User: My target is a type II toxin-antitoxin system RelE/ParE family toxin from Gammaproteobacteria: MQSNPVRVSFFRLDSGREPVREWLKSLRKEQRKAIGEDIKTLQFGWPVGMPLVRKLADDLCELRSDIPNGIARTFVTILDDQIVLLHGFVKKTMKIPPKELAVAKRRLARLRS

The starting design is a 75-residue minibinder: DEEVFDVYHEILSAATRMAKEGYTFEETVRFIFGRYWDFIKENVDNPEAFLELLRIAYDIAASGDESFYERLLGQ

Modelled complex:
Amino acid sequence: MQSNPVRVSFFRLDSGREPVREWLKSLRKEQRKAIGEDIKTLQFGWPVGMPLVRKLADDLCELRSDIPNGIARTFVTILDDQIVLLHGFVKKTMKIPPKELAVAKRRLARLRS
Amino acid sequence: DEEVFDVYHEILSAATRMAKEGYTFEETVRFIFGRYWDFIKENVDNPEAFLELLRIAYDIAASGDESFYERLLGQ
């Protein structure tokens, strides 16, 4: 095991709310566990875990998790040796709805500013 | 590319499922290298890193340790 895994953090709105944390808390326990295990694998396997994410744009990646009755997609970026969780949603479809991608891109842009 | 990402996702999901179903790591690796050999041969540049990734995913799934996501969520 690597000595110190890369840090994982939640994107925070100006209000102080953390939408991904709220989203994960809204899911069923089994769904949260599956998503959490995949996040942990990415974290502890960094950087060998890069194949677990799909690059969607500059500094924007998607983590896909199989969960009961669907697929969870968690948008992440890697900044300054940490993984920032930007946005997450659950859908059965293989395509990312454009509105979900737009949310992630907007949050990434705010984080960079 | 997307096809490579899809197959990696499939491989890691299979390893996780086998760990939770009680297969040993050796059994899991044997299945994965058998089922996905053409992919691995063509797409995995560093087999040692690939095996390390499989071990990490397997161990996390087999442990049943919920403390990570509890700490992540602040529960």

How does it sit?

Reply: Binder helix 1 lays F5, Y8, H9 and L12 along target P51 to R54 and R64 to D66. Helix 3 sets L53, I56 and I60 against target L52 and the helical face from E37 to F44. Helix 4 puts F68 and Y69 beside target K33 to K40, with L72 and L73 near target F10, R21 and L24. All structures and outcomes here come from comparing computed predictions, not from measurement.

User: What does L12F do in binder helix 1?

Reply: This mutant ranks better and becomes the parent sequence. Both side chains rest on target L52, and binder L53 now reaches target V48. The larger ring probably fills this hydrophobic space more completely.

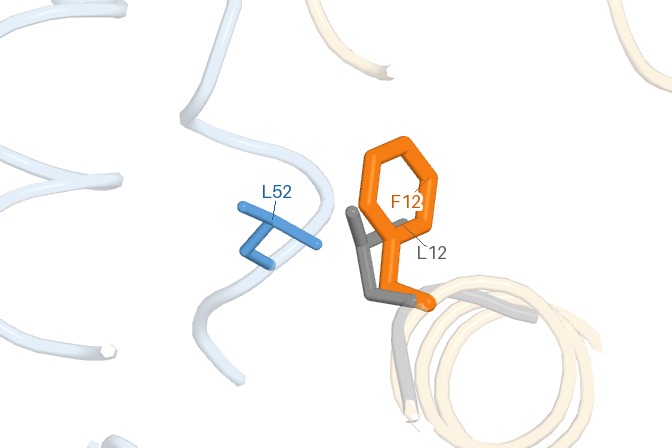
L12F beside target L52, with the old side chain gray, the new one orange and target residues blue. These views use one predicted model apiece and draw its polar contacts as dashes; some don't hold up in repeat predictions, and the text doesn't count them.

User: And H9E?

Reply: The calculation disfavors it, so H9 stays. Histidine hydrogen bonds to target D66 and the backbone of R64. Glutamate trades those bonds for a salt bridge with R64, but its negative charge lands close to D66, which may outweigh the gain.

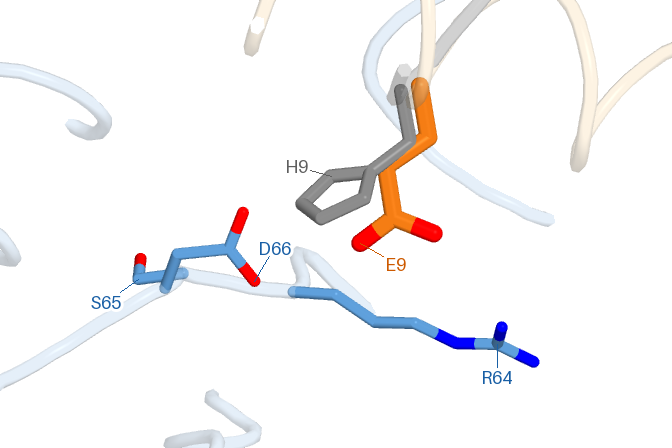
H9E with target R64, S65 and D66.

User: What about F12I?

Reply: It ranks worse. Isoleucine still touches target L52, but binder L53 loses target V48 and G49. Hydrophobicity alone seems insufficient here, and the ring may help seat the neighboring helix.

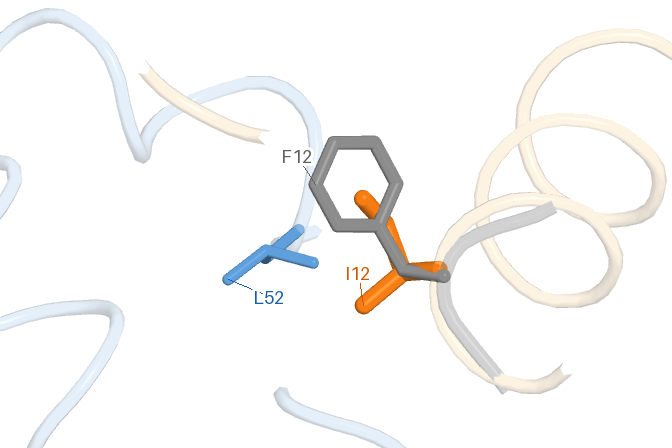
F12I beside target L52.

User: How do F12L and L73N fare together?

Reply: The pair is disfavored. Leucine at 12 keeps target L52, while in helix 4 asparagine gives up target L24, K25 and the backbone hydrogen bond to R21, which it only grazes. F12L reverses a favored change, so the cost of L73N alone is unclear.

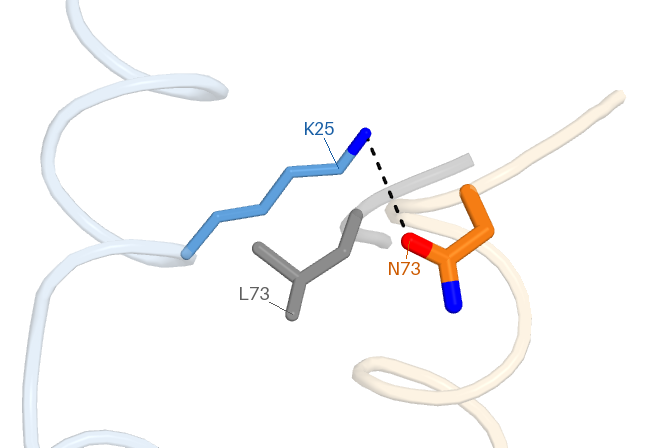
L73N near target K25, with the old binder laid onto the new pose.

User: What happens with F5L?

Reply: This mutant ranks worse than the parent sequence. Early in helix 1, phenylalanine spans target L52, V53, R54 and R64, whereas leucine reaches only R54. A broad, flat ring likely suits this mix of hydrophobic groups and arginine side chains.

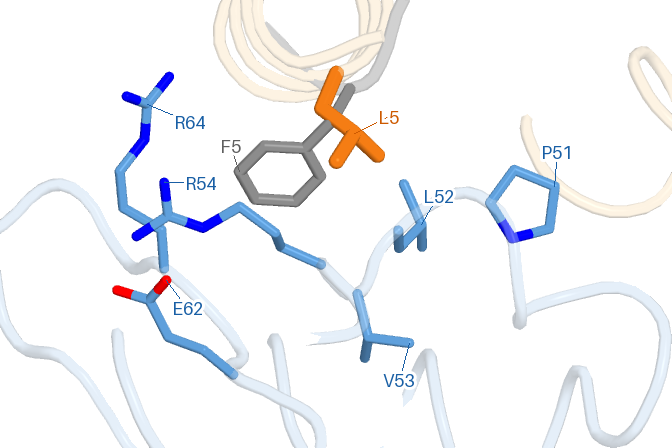
F5L among target L52, V53, R54 and R64.

User: And Y8V, a turn further along?

Reply: It is disfavored by the calculation. Valine keeps tyrosine's contact with target P51, while binder F5 loses target L52. Valine's short reach or poor fit to helices could be responsible.

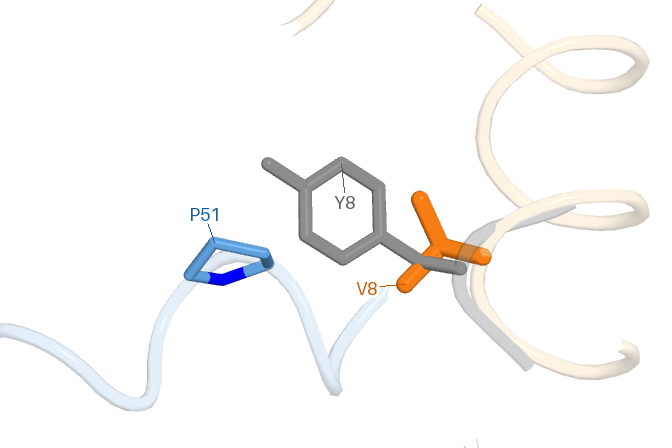
Y8V beside target P51.

User: What does F5Y do?

Reply: It ranks about the same, and the parent sequence keeps F5. Tyrosine covers the same target residues and adds a hydrogen bond to the backbone of target R64. The shared aromatic ring appears to be what counts.

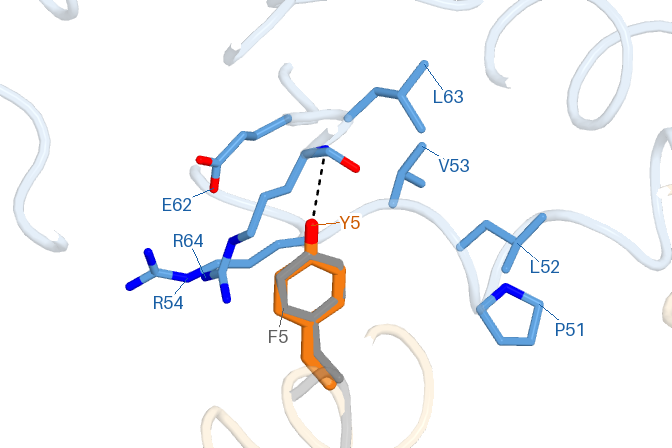
F5Y among target L52, V53, R54 and R64.

User: How about Y8L?

Reply: The calculation has no clear preference, so Y8 stays. Leucine also lies against target P51, and binder L53 and F68 gain target P51 and G36, respectively. Binder F5 again loses target L52, so that loss alone is unlikely to explain the valine result.

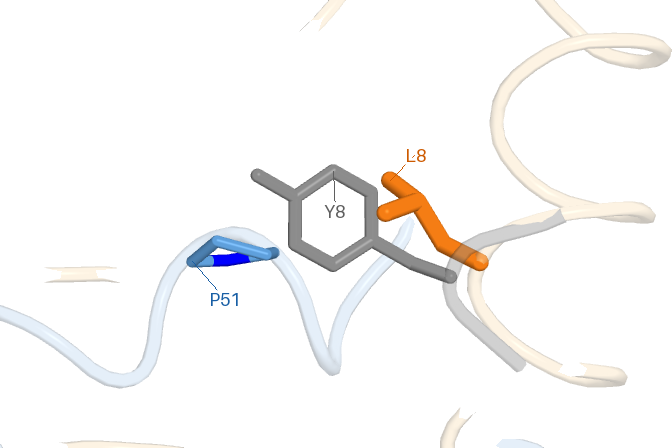
Y8L beside target P51.

User: What if F5L is combined with L73D?

Reply: That ranks worse. Leucine at 5 loses target R64. Aspartate at 73 forms a salt bridge with target R32 but leaves L24 and K25, and binder positions 72 and 73 lose their backbone hydrogen bonds to target R21. F5L is already disfavored alone, so the aspartate's share is uncertain.

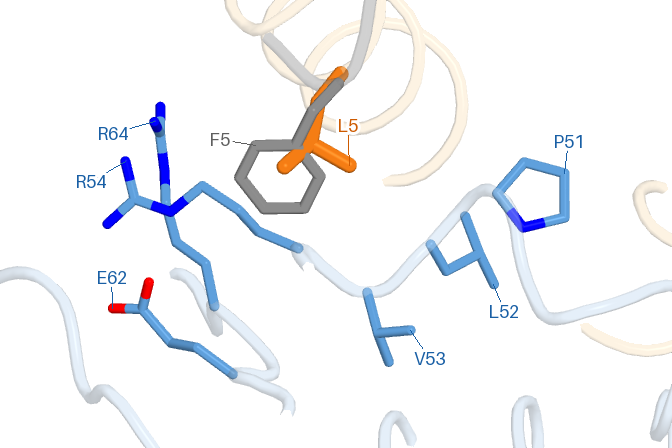
F5L with target L52, V53, R54 and R64.

User: And I60V in helix 3?

Reply: The ranking hardly moves, and I60 is retained. The shorter valine still meets target E37 and K40 but no longer T41, suggesting that this contact is dispensable.

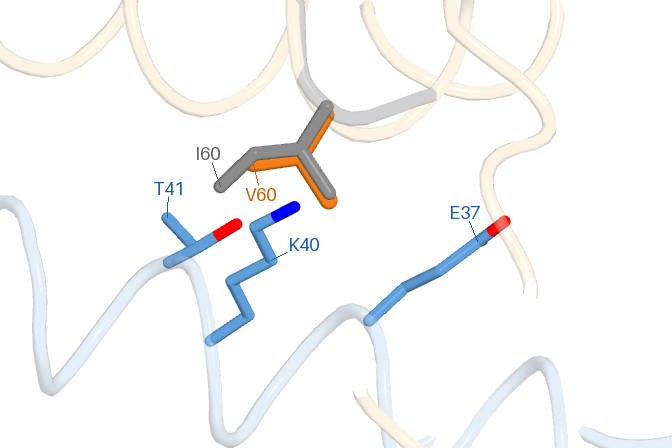
I60V facing target E37, K40 and T41.

User: What about F5R with M18L?

Reply: The calculation disfavors this mutant. Arginine leaves the ring's site and lies against target P51, perhaps repelled by target R54 and R64. Binder position 18 has no lasting target contact with either side chain. That points toward F5R, though the changes are not tested separately.

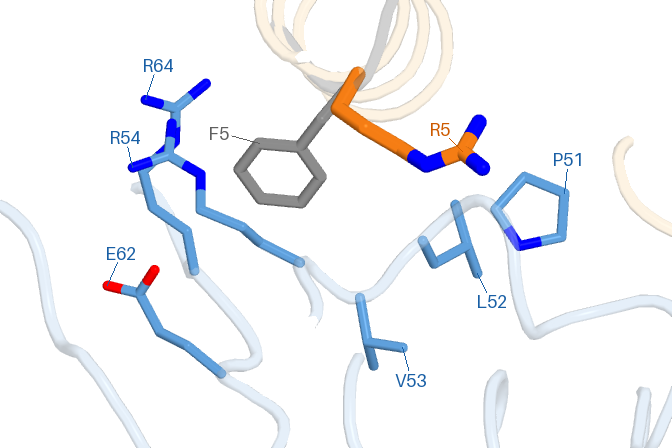
F5R near target P51, R54 and R64.

User: How does F68Y in helix 4 fare?

Reply: It is favored and joins F12 in the parent sequence. The ring stays against target K40, now also touches G36, and hydrogen bonds to target Q43. The hydroxyl plausibly adds a polar anchor without sacrificing packing.

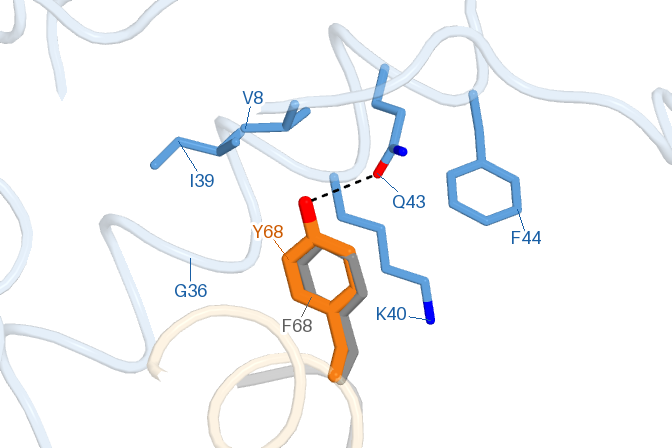
F68Y among target G36, I39, K40 and Q43.

User: And L53M with L73Y?

Reply: This mutant ranks far worse. In helix 3, methionine keeps target V48 but exchanges G49 and L52 for P51. Tyrosine keeps target L24 and reaches F10 and R32, losing K25 and the backbone hydrogen bond to R21. Either leucine may fit its site better than the replacement, and the penalty cannot be divided between them.

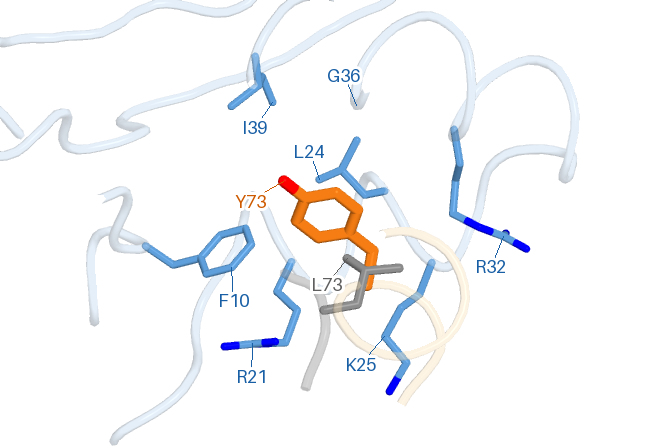
L73Y among target F10, R21, L24, K25 and R32.

User: What do D6N and P47L do in the binder?

Reply: Together they rank level with the parent sequence, and neither is kept. The salt bridge from binder D6 to target R64 becomes a hydrogen bond, while position 47 in helix 3 makes no persistent contact either way. A neutral polar partner may suffice for R64, unless the changes offset each other.

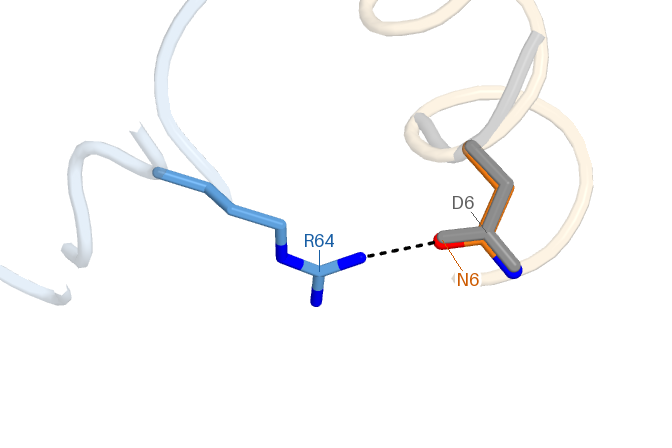
D6N beside target R64.

User: What about E66D with Y69I?

Reply: The pair ranks better, and both enter the parent sequence. In the binder's loop, aspartate preserves the salt bridge with target K29 and also touches K33, which gains a hydrogen bond from the backbone of binder G64. In helix 4, isoleucine meets target R32 and G36, where tyrosine leaned on K33. The region may settle more closely against the target helix, but neither change can be credited alone.

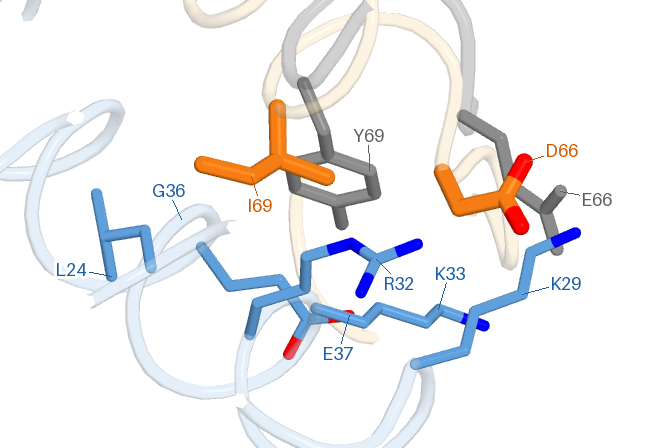
Y69I and E66D with target K29, R32, K33 and G36.

User: How does A49Y do in helix 3?

Reply: It ranks about the same and is not adopted. Alanine touches target V48, whereas tyrosine lies against target P47 and hydrogen bonds to its backbone. Binder F5 and Y8 gain target M50, but binder L53 loses target V48 and G49, so gains and losses may cancel.

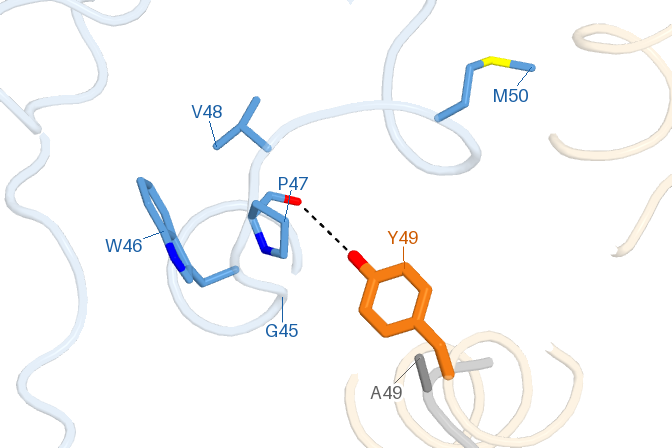
A49Y near target P47, V48 and M50.

User: And A49W?

Reply: It is neither favored nor disfavored, so A49 remains. Tryptophan touches target V48 just as alanine does, and the extra bulk seems to add little.

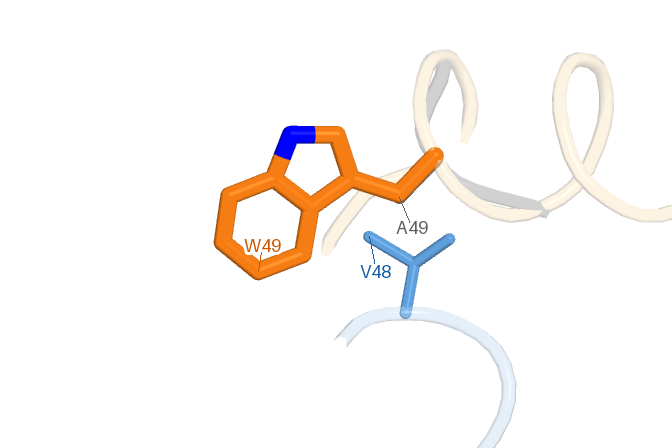
A49W beside target V48.

User: What does K20R do in helix 1?

Reply: The ranking is essentially unchanged, and K20 stays. Both side chains form a salt bridge with target E37, so either positive group appears to serve.

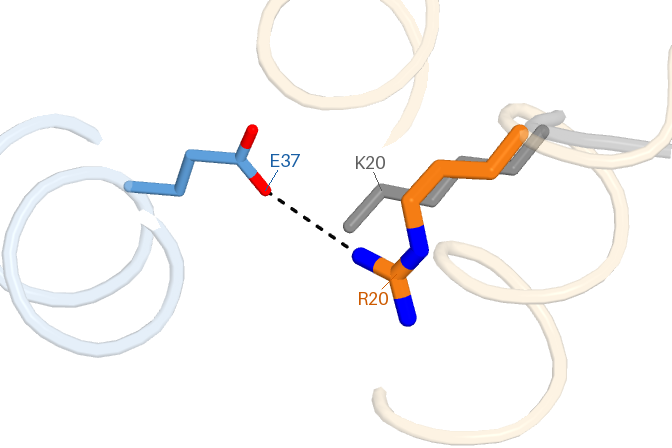
K20R beside target E37.

User: Which design comes out best overall?

Reply: The one carrying L12F, E66D, F68Y and Y69I: DEEVFDVYHEIFSAATRMAKEGYTFEETVRFIFGRYWDFIKENVDNPEAFLELLRIAYDIAASGDDSYIERLLGQ

It ranks far better than the start, and its interface is predicted with confidence, though whether it really binds is unknown.

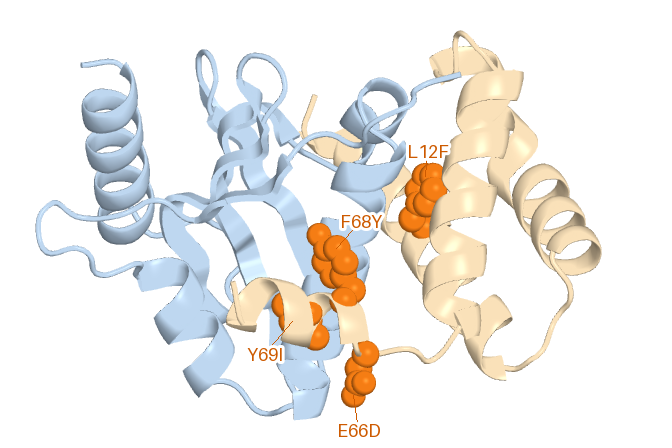
The whole final complex, with the target pale blue, the binder pale orange and side chains that differ from the start as orange spheres.

User: So what does this target want from a binder?

Reply: In helix 1, the predictions favor aromatic rings: phenylalanine or tyrosine at 5 against target V53, R54 and R64, and phenylalanine at 12 against target L52. They prefer histidine to glutamate at 9, near target D66, and tyrosine or leucine to valine at 8, over target P51.

Helix 3 supplies hydrophobic contact through L53, I56 and I60, with valine tolerated at 60 and no clear reward for bulk at 49. Further along, the predictions favor tyrosine at 68, reaching target Q43, and aspartate at 66 paired with isoleucine at 69. Binder L72 and L73 cover target V8, F10 and L24 while their backbones engage target R21.

The predictions argue against leucine at 5, smaller aliphatic side chains at 12 and negative charge at 9. Arginine at 5, methionine at 53 and replacements for L73 also call for caution, although each appears only alongside another change.